Researcher: How does an antibody grip a surface where charged side chains, which are comfortable in water, surround a few hydrophobic ones? That is the problem at this largely helical site on a glutaredoxin domain-containing protein from Saccharomycetaceae.

The target is: MVSQETINRVKEMINEKEIFIASKTYCPYCFSTIKTLFEELKVPKSKALVLQLNEMDDGADIQEALFEINGQKTVPNIYINGKHIGGNSQLQDLKESGELDDLLEPIME

The starting antibody Fv is: VH: QVQLQESGPGLVKPSETLSLTCTVSGFSFSGLAKHWVRQAPGKGLEWLGVIDPDEDTNYNTPFTSRLTISVDTSKNQFSLKLSSVTAADTAVYYCARGFGFRLKHWGQGTLVTVSS VL: EIVLTQSPDFQSVTPKEKVTITCRASQSLSRALHWYQQKPDQSPKLLIKHGSKLESGIPSRFSGSGSGTDFTLTINSLEAEDAATYYCQQARRSPATFGQGTKLEIK

Modeller: Burying a charge costs hydration, so an interface generally needs to match both charge and shape. All structures and mutation effects here are computed predictions, not measurements. HC and LC mark the binder's heavy and light chains, each numbered sequentially rather than by an antibody convention.

Researcher: HC F99, in CDR-H3, rests against target L41, D101, L104 and M108. Does HC F99->S impair binding?

Modeller: Yes, predicted binding is severely impaired, and no reliable pose emerges. Serine is small and polar, so it probably cannot cover the target's leucines and methionine as the ring does.

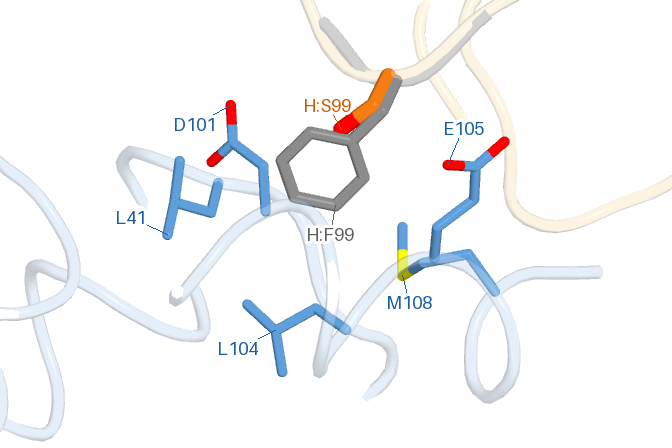
HC F99->S is overlaid on the earlier pose, with the old side chain gray, the new one orange and target residues, including L41, L104 and M108, blue. Throughout, dashed lines are the polar contacts of just the one model drawn; some don't hold up in repeat predictions, and the text doesn't count them.

Researcher: In CDR-L2, LC H50 touches target G98 and hydrogen-bonds to D101, while LC K53 forms a salt bridge with target D102. Does LC H50->P + LC K53->D improve on the best design so far?

Modeller: No, predicted binding declines sharply, leaving the pose uncertain. Proline cannot donate that hydrogen bond, and aspartate would face a like charge. Either or both could be responsible.

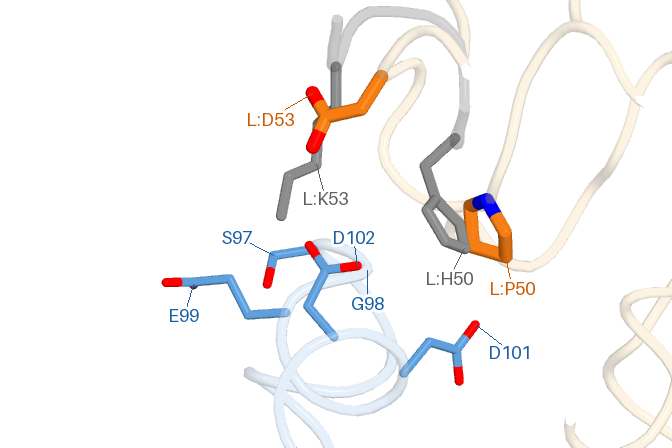
LC H50->P + LC K53->D is shown near target G98, D101 and D102.

Researcher: Tell me plainly whether HC F99->K, replacing the ring on the target's hydrophobic patch, helps or harms.

Modeller: It harms predicted binding greatly. There is no dependable pose, but despite the acids nearby, lysine seems a poor substitute for a broad nonpolar face.

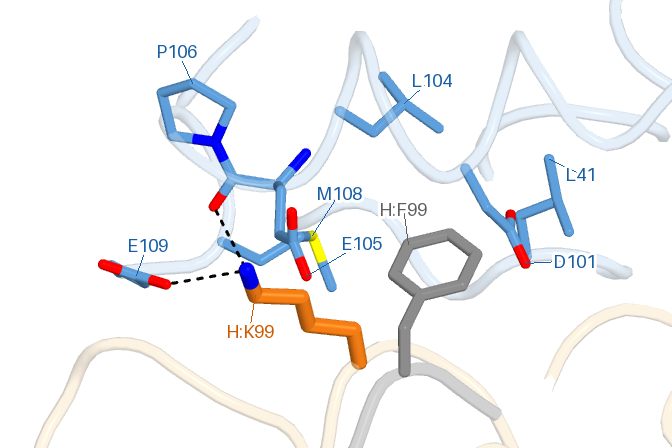
HC F99->K appears with target L41, D101, L104, E105 and M108.

Researcher: Suppose someone swaps in HC F99->E at that same patch. Is that an upgrade?

Modeller: No, a large predicted downgrade, with no trustworthy placement. Glutamate probably loses the hydrophobic packing while bringing negative charge close to target D101 and E105.

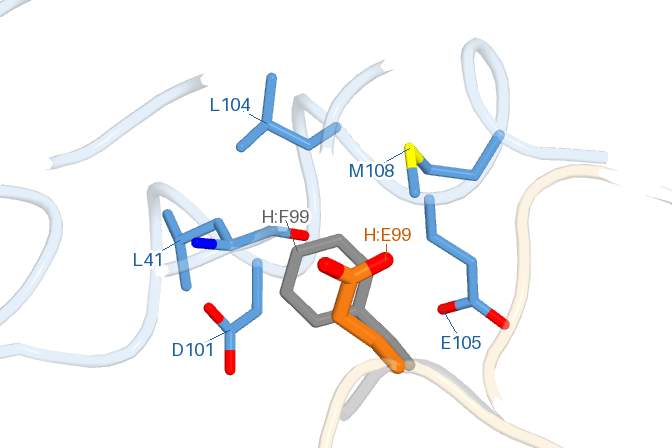
HC F99->E is laid onto the earlier pose beside target L41, D101, L104 and E105.

Researcher: HC F99->A leaves a methyl group where the ring meets target L41, L104 and M108. Is that likely to be harmful?

Modeller: Yes, it is predicted to be very harmful, and the complex is unresolved. Alanine adds no charge or polarity, which suggests that losing the ring's bulk is damaging in itself.

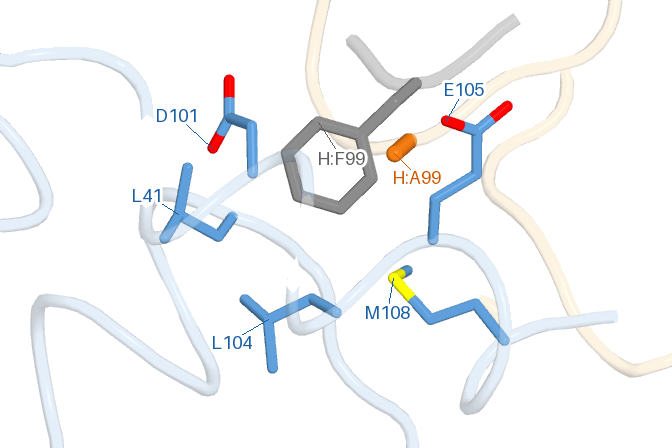
HC F99->A is drawn with target L41, L104 and M108.

Researcher: In CDR-H2, HC D52 lies against target K42, and HC P53 only grazes target K42 and M108. Is HC D52->G + HC P53->Y harmful or helpful?

Modeller: Harmful, according to the prediction, with no firm pose. Glycine removes a contacting side chain and may loosen the loop, but this pair alone cannot assign the blame.

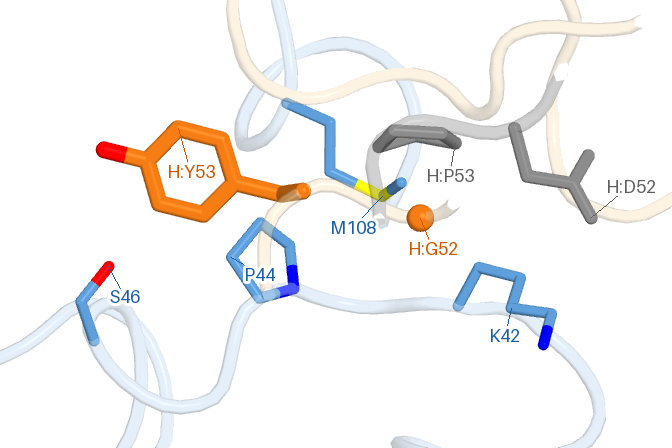
HC D52->G + HC P53->Y is shown near target K42, P44 and M108.

Researcher: HC G31, in CDR-H1, makes only glancing contact with target M108. Does HC G31->T impair binding?

Modeller: Yes, modelled binding is impaired. Threonine's branch close to the backbone may suit this loop poorly, though there are no reliable contacts to confirm it.

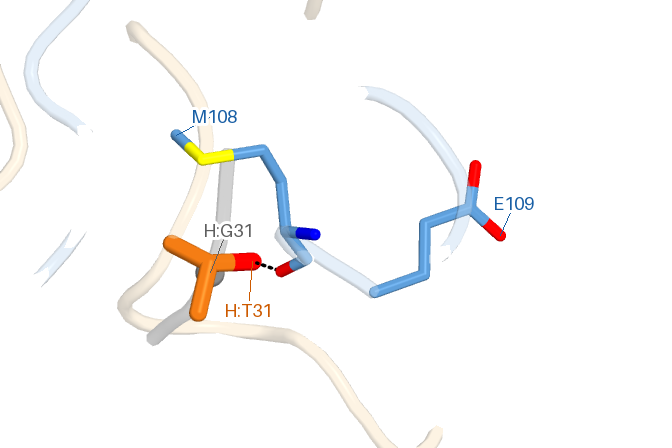
HC G31->T appears beside target M108 and E109.

Researcher: HC L32 in CDR-H1 contacts target M108 and E109, and HC R102 in CDR-H3 forms salt bridges with target D101 and E105. Does HC L32->I + HC R102->Y improve on the best design so far?

Modeller: No, predicted binding falls steeply, and the docking is uncertain. Losing the salt bridges is a plausible cause, although isoleucine's different shape could also matter.

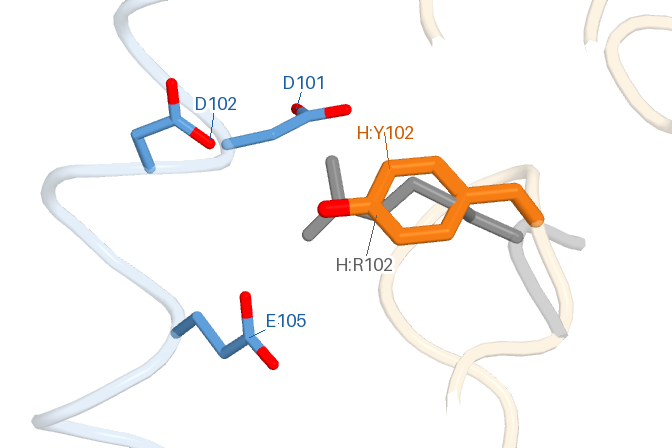
The HC R102->Y mutation of this pair is overlaid on the earlier pose near target D101, D102 and E105.

Researcher: Back at the glycine that brushes target M108, does HC G31->L help or harm?

Modeller: It harms predicted binding, and no clear pose explains why. Leucine branches farther out than threonine, so branching beside the backbone is unlikely to be the whole story.

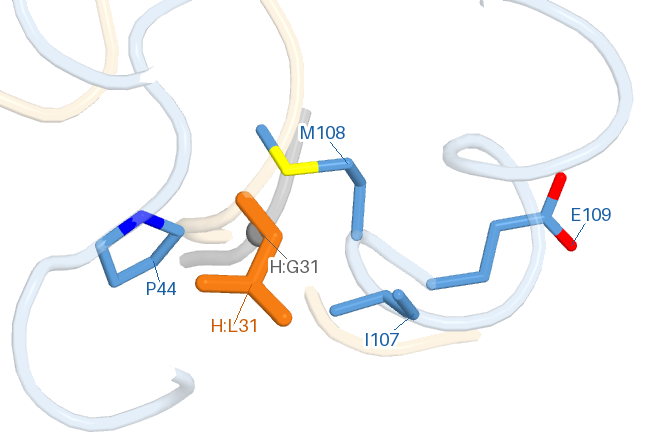
HC G31->L is drawn with target P44, I107, M108 and E109.

Researcher: LC S30, in CDR-L1, hydrogen-bonds to target E96. Would LC S30->R be an upgrade?

Modeller: No, more of a wash in the prediction. Arginine lies against target E96 and forms a salt bridge with it, but the costs of shedding water and ordering a long side chain may cancel the gain. Serine stays.

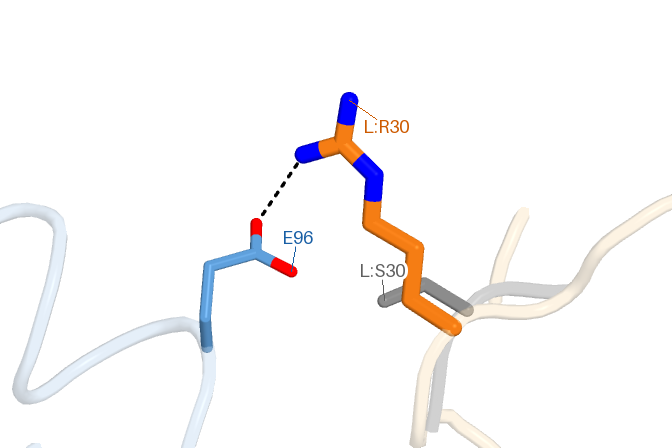
LC S30->R is shown with target E96.

Researcher: Is HC R102->Y alone, replacing the partner of target D101 and E105, likely to be harmful?

Modeller: Yes, it is expected to be very harmful, and it yields no credible pose. This mutation is thus enough for a large loss without HC L32->I, probably because neutral tyrosine cannot balance those acids.

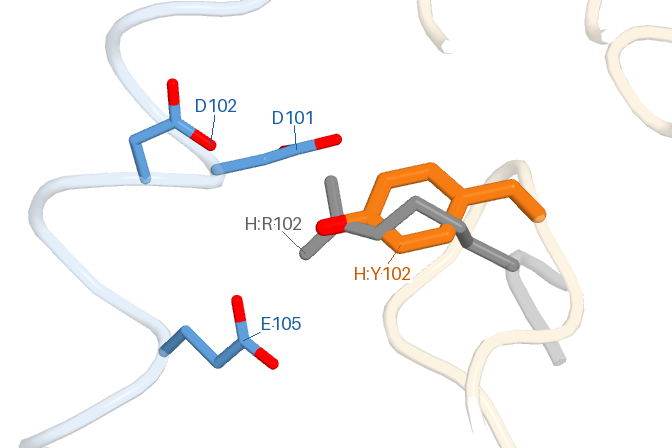
HC R102->Y appears near target D101, D102 and E105.

Researcher: HC R102->E reverses the charge at those same salt bridges. Harmful or helpful?

Modeller: Very harmful, the prediction suggests. The arrangement is uncertain, but glutamate would presumably turn attraction to the acidic helix into repulsion.

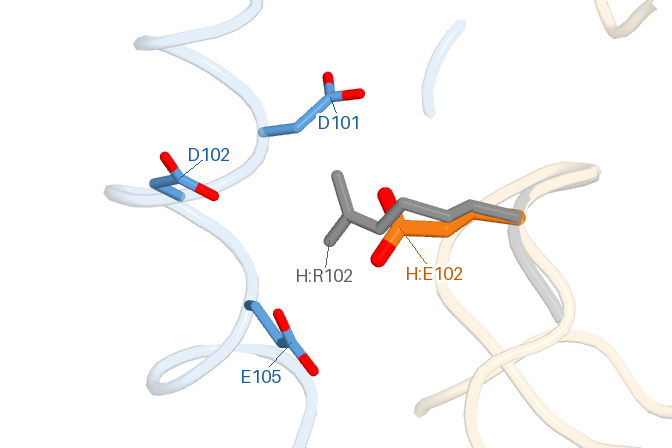
HC R102->E is placed on the earlier pose beside target D101, D102 and E105.

Researcher: Does HC G31->I, at the glycine that scarcely reaches target M108, impair binding?

Modeller: Yes, computed binding is impaired, again without interpretable contacts. Threonine, leucine and isoleucine all add branched, nonpolar bulk, which seems unwelcome here. The starting sequence remains the best design so far.

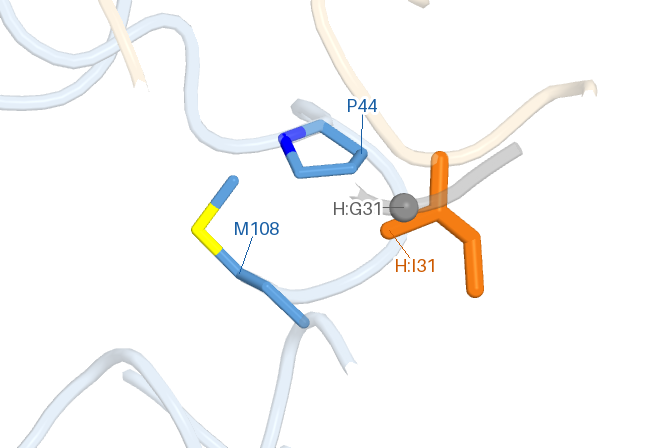
HC G31->I is drawn beside target P44 and M108.

Researcher: HC P53 only skims target K42 and M108. Does HC P53->Y by itself improve on the best design so far?

Modeller: Yes, predicted binding improves greatly, and the mutation is carried forward. Tyrosine lies along target K42, V43 and P44, probably covering loop surface that proline cannot reach. Elsewhere, target E109 gains a contact with HC S30 and a salt bridge with HC R97. Since the same tyrosine loses ground when paired with HC D52->G, the glycine appears to be that pair's liability.

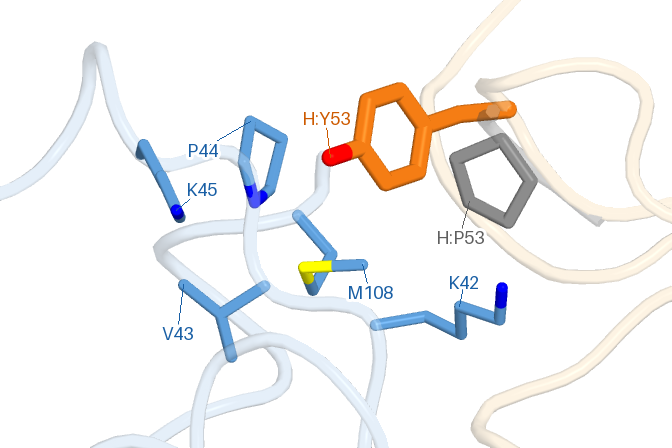
HC P53->Y is shown with target K42, V43 and P44.

Researcher: In this design HC L32 touches target M108, and HC F99 contacts target L41, D101, L104, E105 and M108. Tell me plainly whether HC L32->F + HC F99->V helps or harms.

Modeller: It harms predicted binding badly, with no settled pose. A shortfall in valine's reach would fit the other replacements of HC F99, but the larger residue at HC 32 may contribute. Neither is kept.

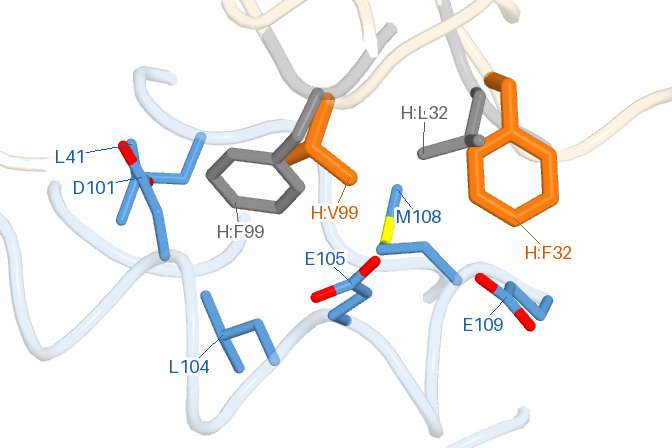
HC L32->F + HC F99->V appears with target L41, L104, M108 and E109.

Researcher: With HC Y53 in place, HC G31 makes a backbone-to-backbone hydrogen bond with target M108. Suppose someone swaps in HC G31->D. Is that an upgrade?

Modeller: Yes, a predicted upgrade, and it joins HC Y53. Aspartate keeps the backbone bond and adds packing against target P44 and M108. HC L32 gains contact with target E109 and HC R102 a salt bridge with target D102, while HC R97 loses its bridge to target E109.

The added packing may explain the gain, and the position evidently can hold a side chain. Threonine, leucine and isoleucine are all assessed alongside HC P53, however, so the contrast could reflect aspartate's chemistry, the new tyrosine or both.

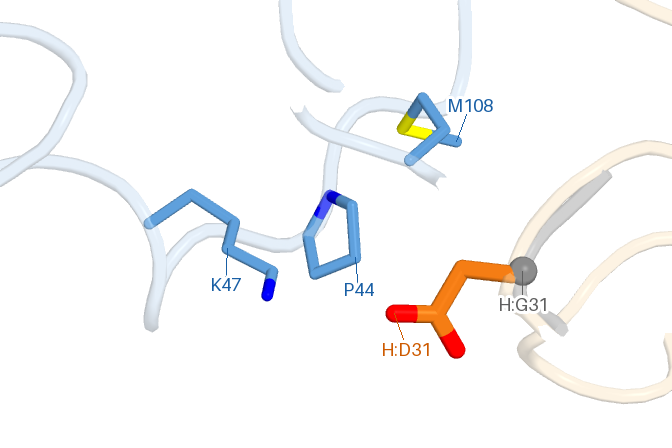
HC G31->D is drawn with target P44, K47 and M108.

Researcher: HC D52 rests against target K42, while LC R31, in CDR-L1, hardly meets target E96 and S97. Is HC D52->Y + LC R31->A likely to be harmful?

Modeller: No, it is predicted to be beneficial, and both mutations are kept. Tyrosine maintains the contact with target K42, and alanine sits against target S97. HC K104 picks up a salt bridge to target E105, and LC H50 trades its hydrogen bond to target D101 for bonds to target D102 and the backbone of G98.

A ring can cradle lysine's long side chain, as glycine cannot, and alanine may let the light chain settle closer. Neither mutation is isolated, so the credit belongs to the pair.

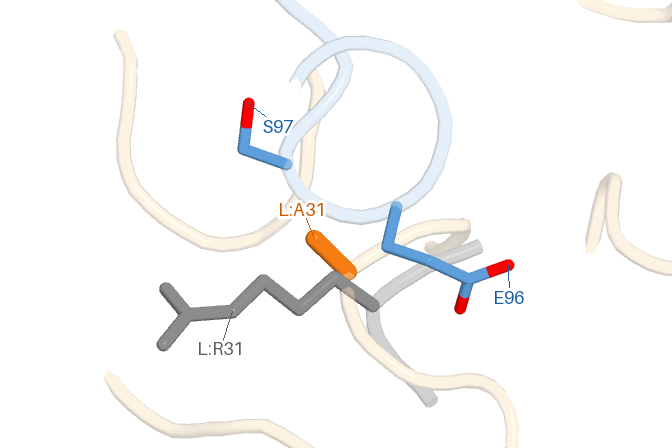
The LC R31->A mutation of this pair is shown beside target E96 and S97.

Researcher: Which variant ranks highest overall?

Modeller: The one carrying HC G31->D + HC D52->Y + HC P53->Y + LC R31->A. Its predicted binding is far better than the starting design's, and its interface is modelled with confidence.

Its sequence is: VH: QVQLQESGPGLVKPSETLSLTCTVSGFSFSDLAKHWVRQAPGKGLEWLGVIYYDEDTNYNTPFTSRLTISVDTSKNQFSLKLSSVTAADTAVYYCARGFGFRLKHWGQGTLVTVSS VL: EIVLTQSPDFQSVTPKEKVTITCRASQSLSAALHWYQQKPDQSPKLLIKHGSKLESGIPSRFSGSGSGTDFTLTINSLEAEDAATYYCQQARRSPATFGQGTKLEIK

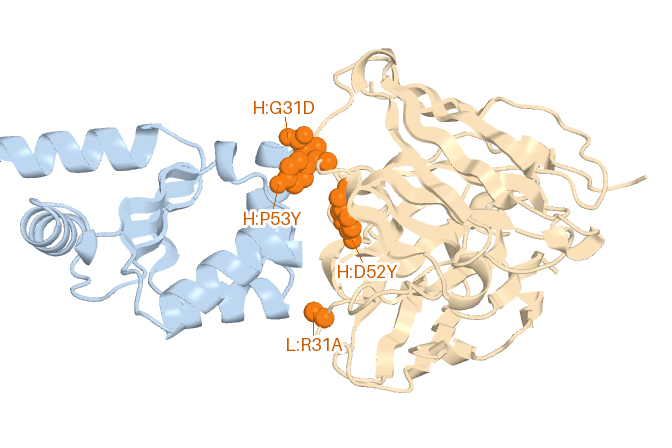
The whole final complex shows the target in pale blue and the binder in pale orange, with side chains that differ from the start as orange spheres.

Researcher: What does this target want from a binder?

Modeller: The predictions favor a large hydrophobic ring at HC 99, covering target L41, L104 and M108, with positive charges alongside for the acidic helix. HC R102 pairs with target D102 and E105, HC K104 with target E105, and LC K49 and K53 with target D102, while LC H50 supplies hydrogen bonds. Of those charged positions, only HC R102 is varied alone.

At the target loop from K42 to P44, they favor tyrosine at HC 53, with HC D54 and D56 answering the lysine's charge. In that setting they also favor aspartate at HC 31, and tyrosine at HC 52 together with a small alanine at LC 31.

They disfavor small or charged replacements for HC F99, tyrosine or an acid at HC 102, glycine at HC 52 beside HC Y53, and proline at LC 50 combined with an acid at LC 53. Branched, nonpolar bulk at HC 31 fares poorly too, at least in the starting design. An extra salt bridge is no guarantee of progress: at LC 30, a small hydrogen-bonding serine is predicted to serve about as well as arginine.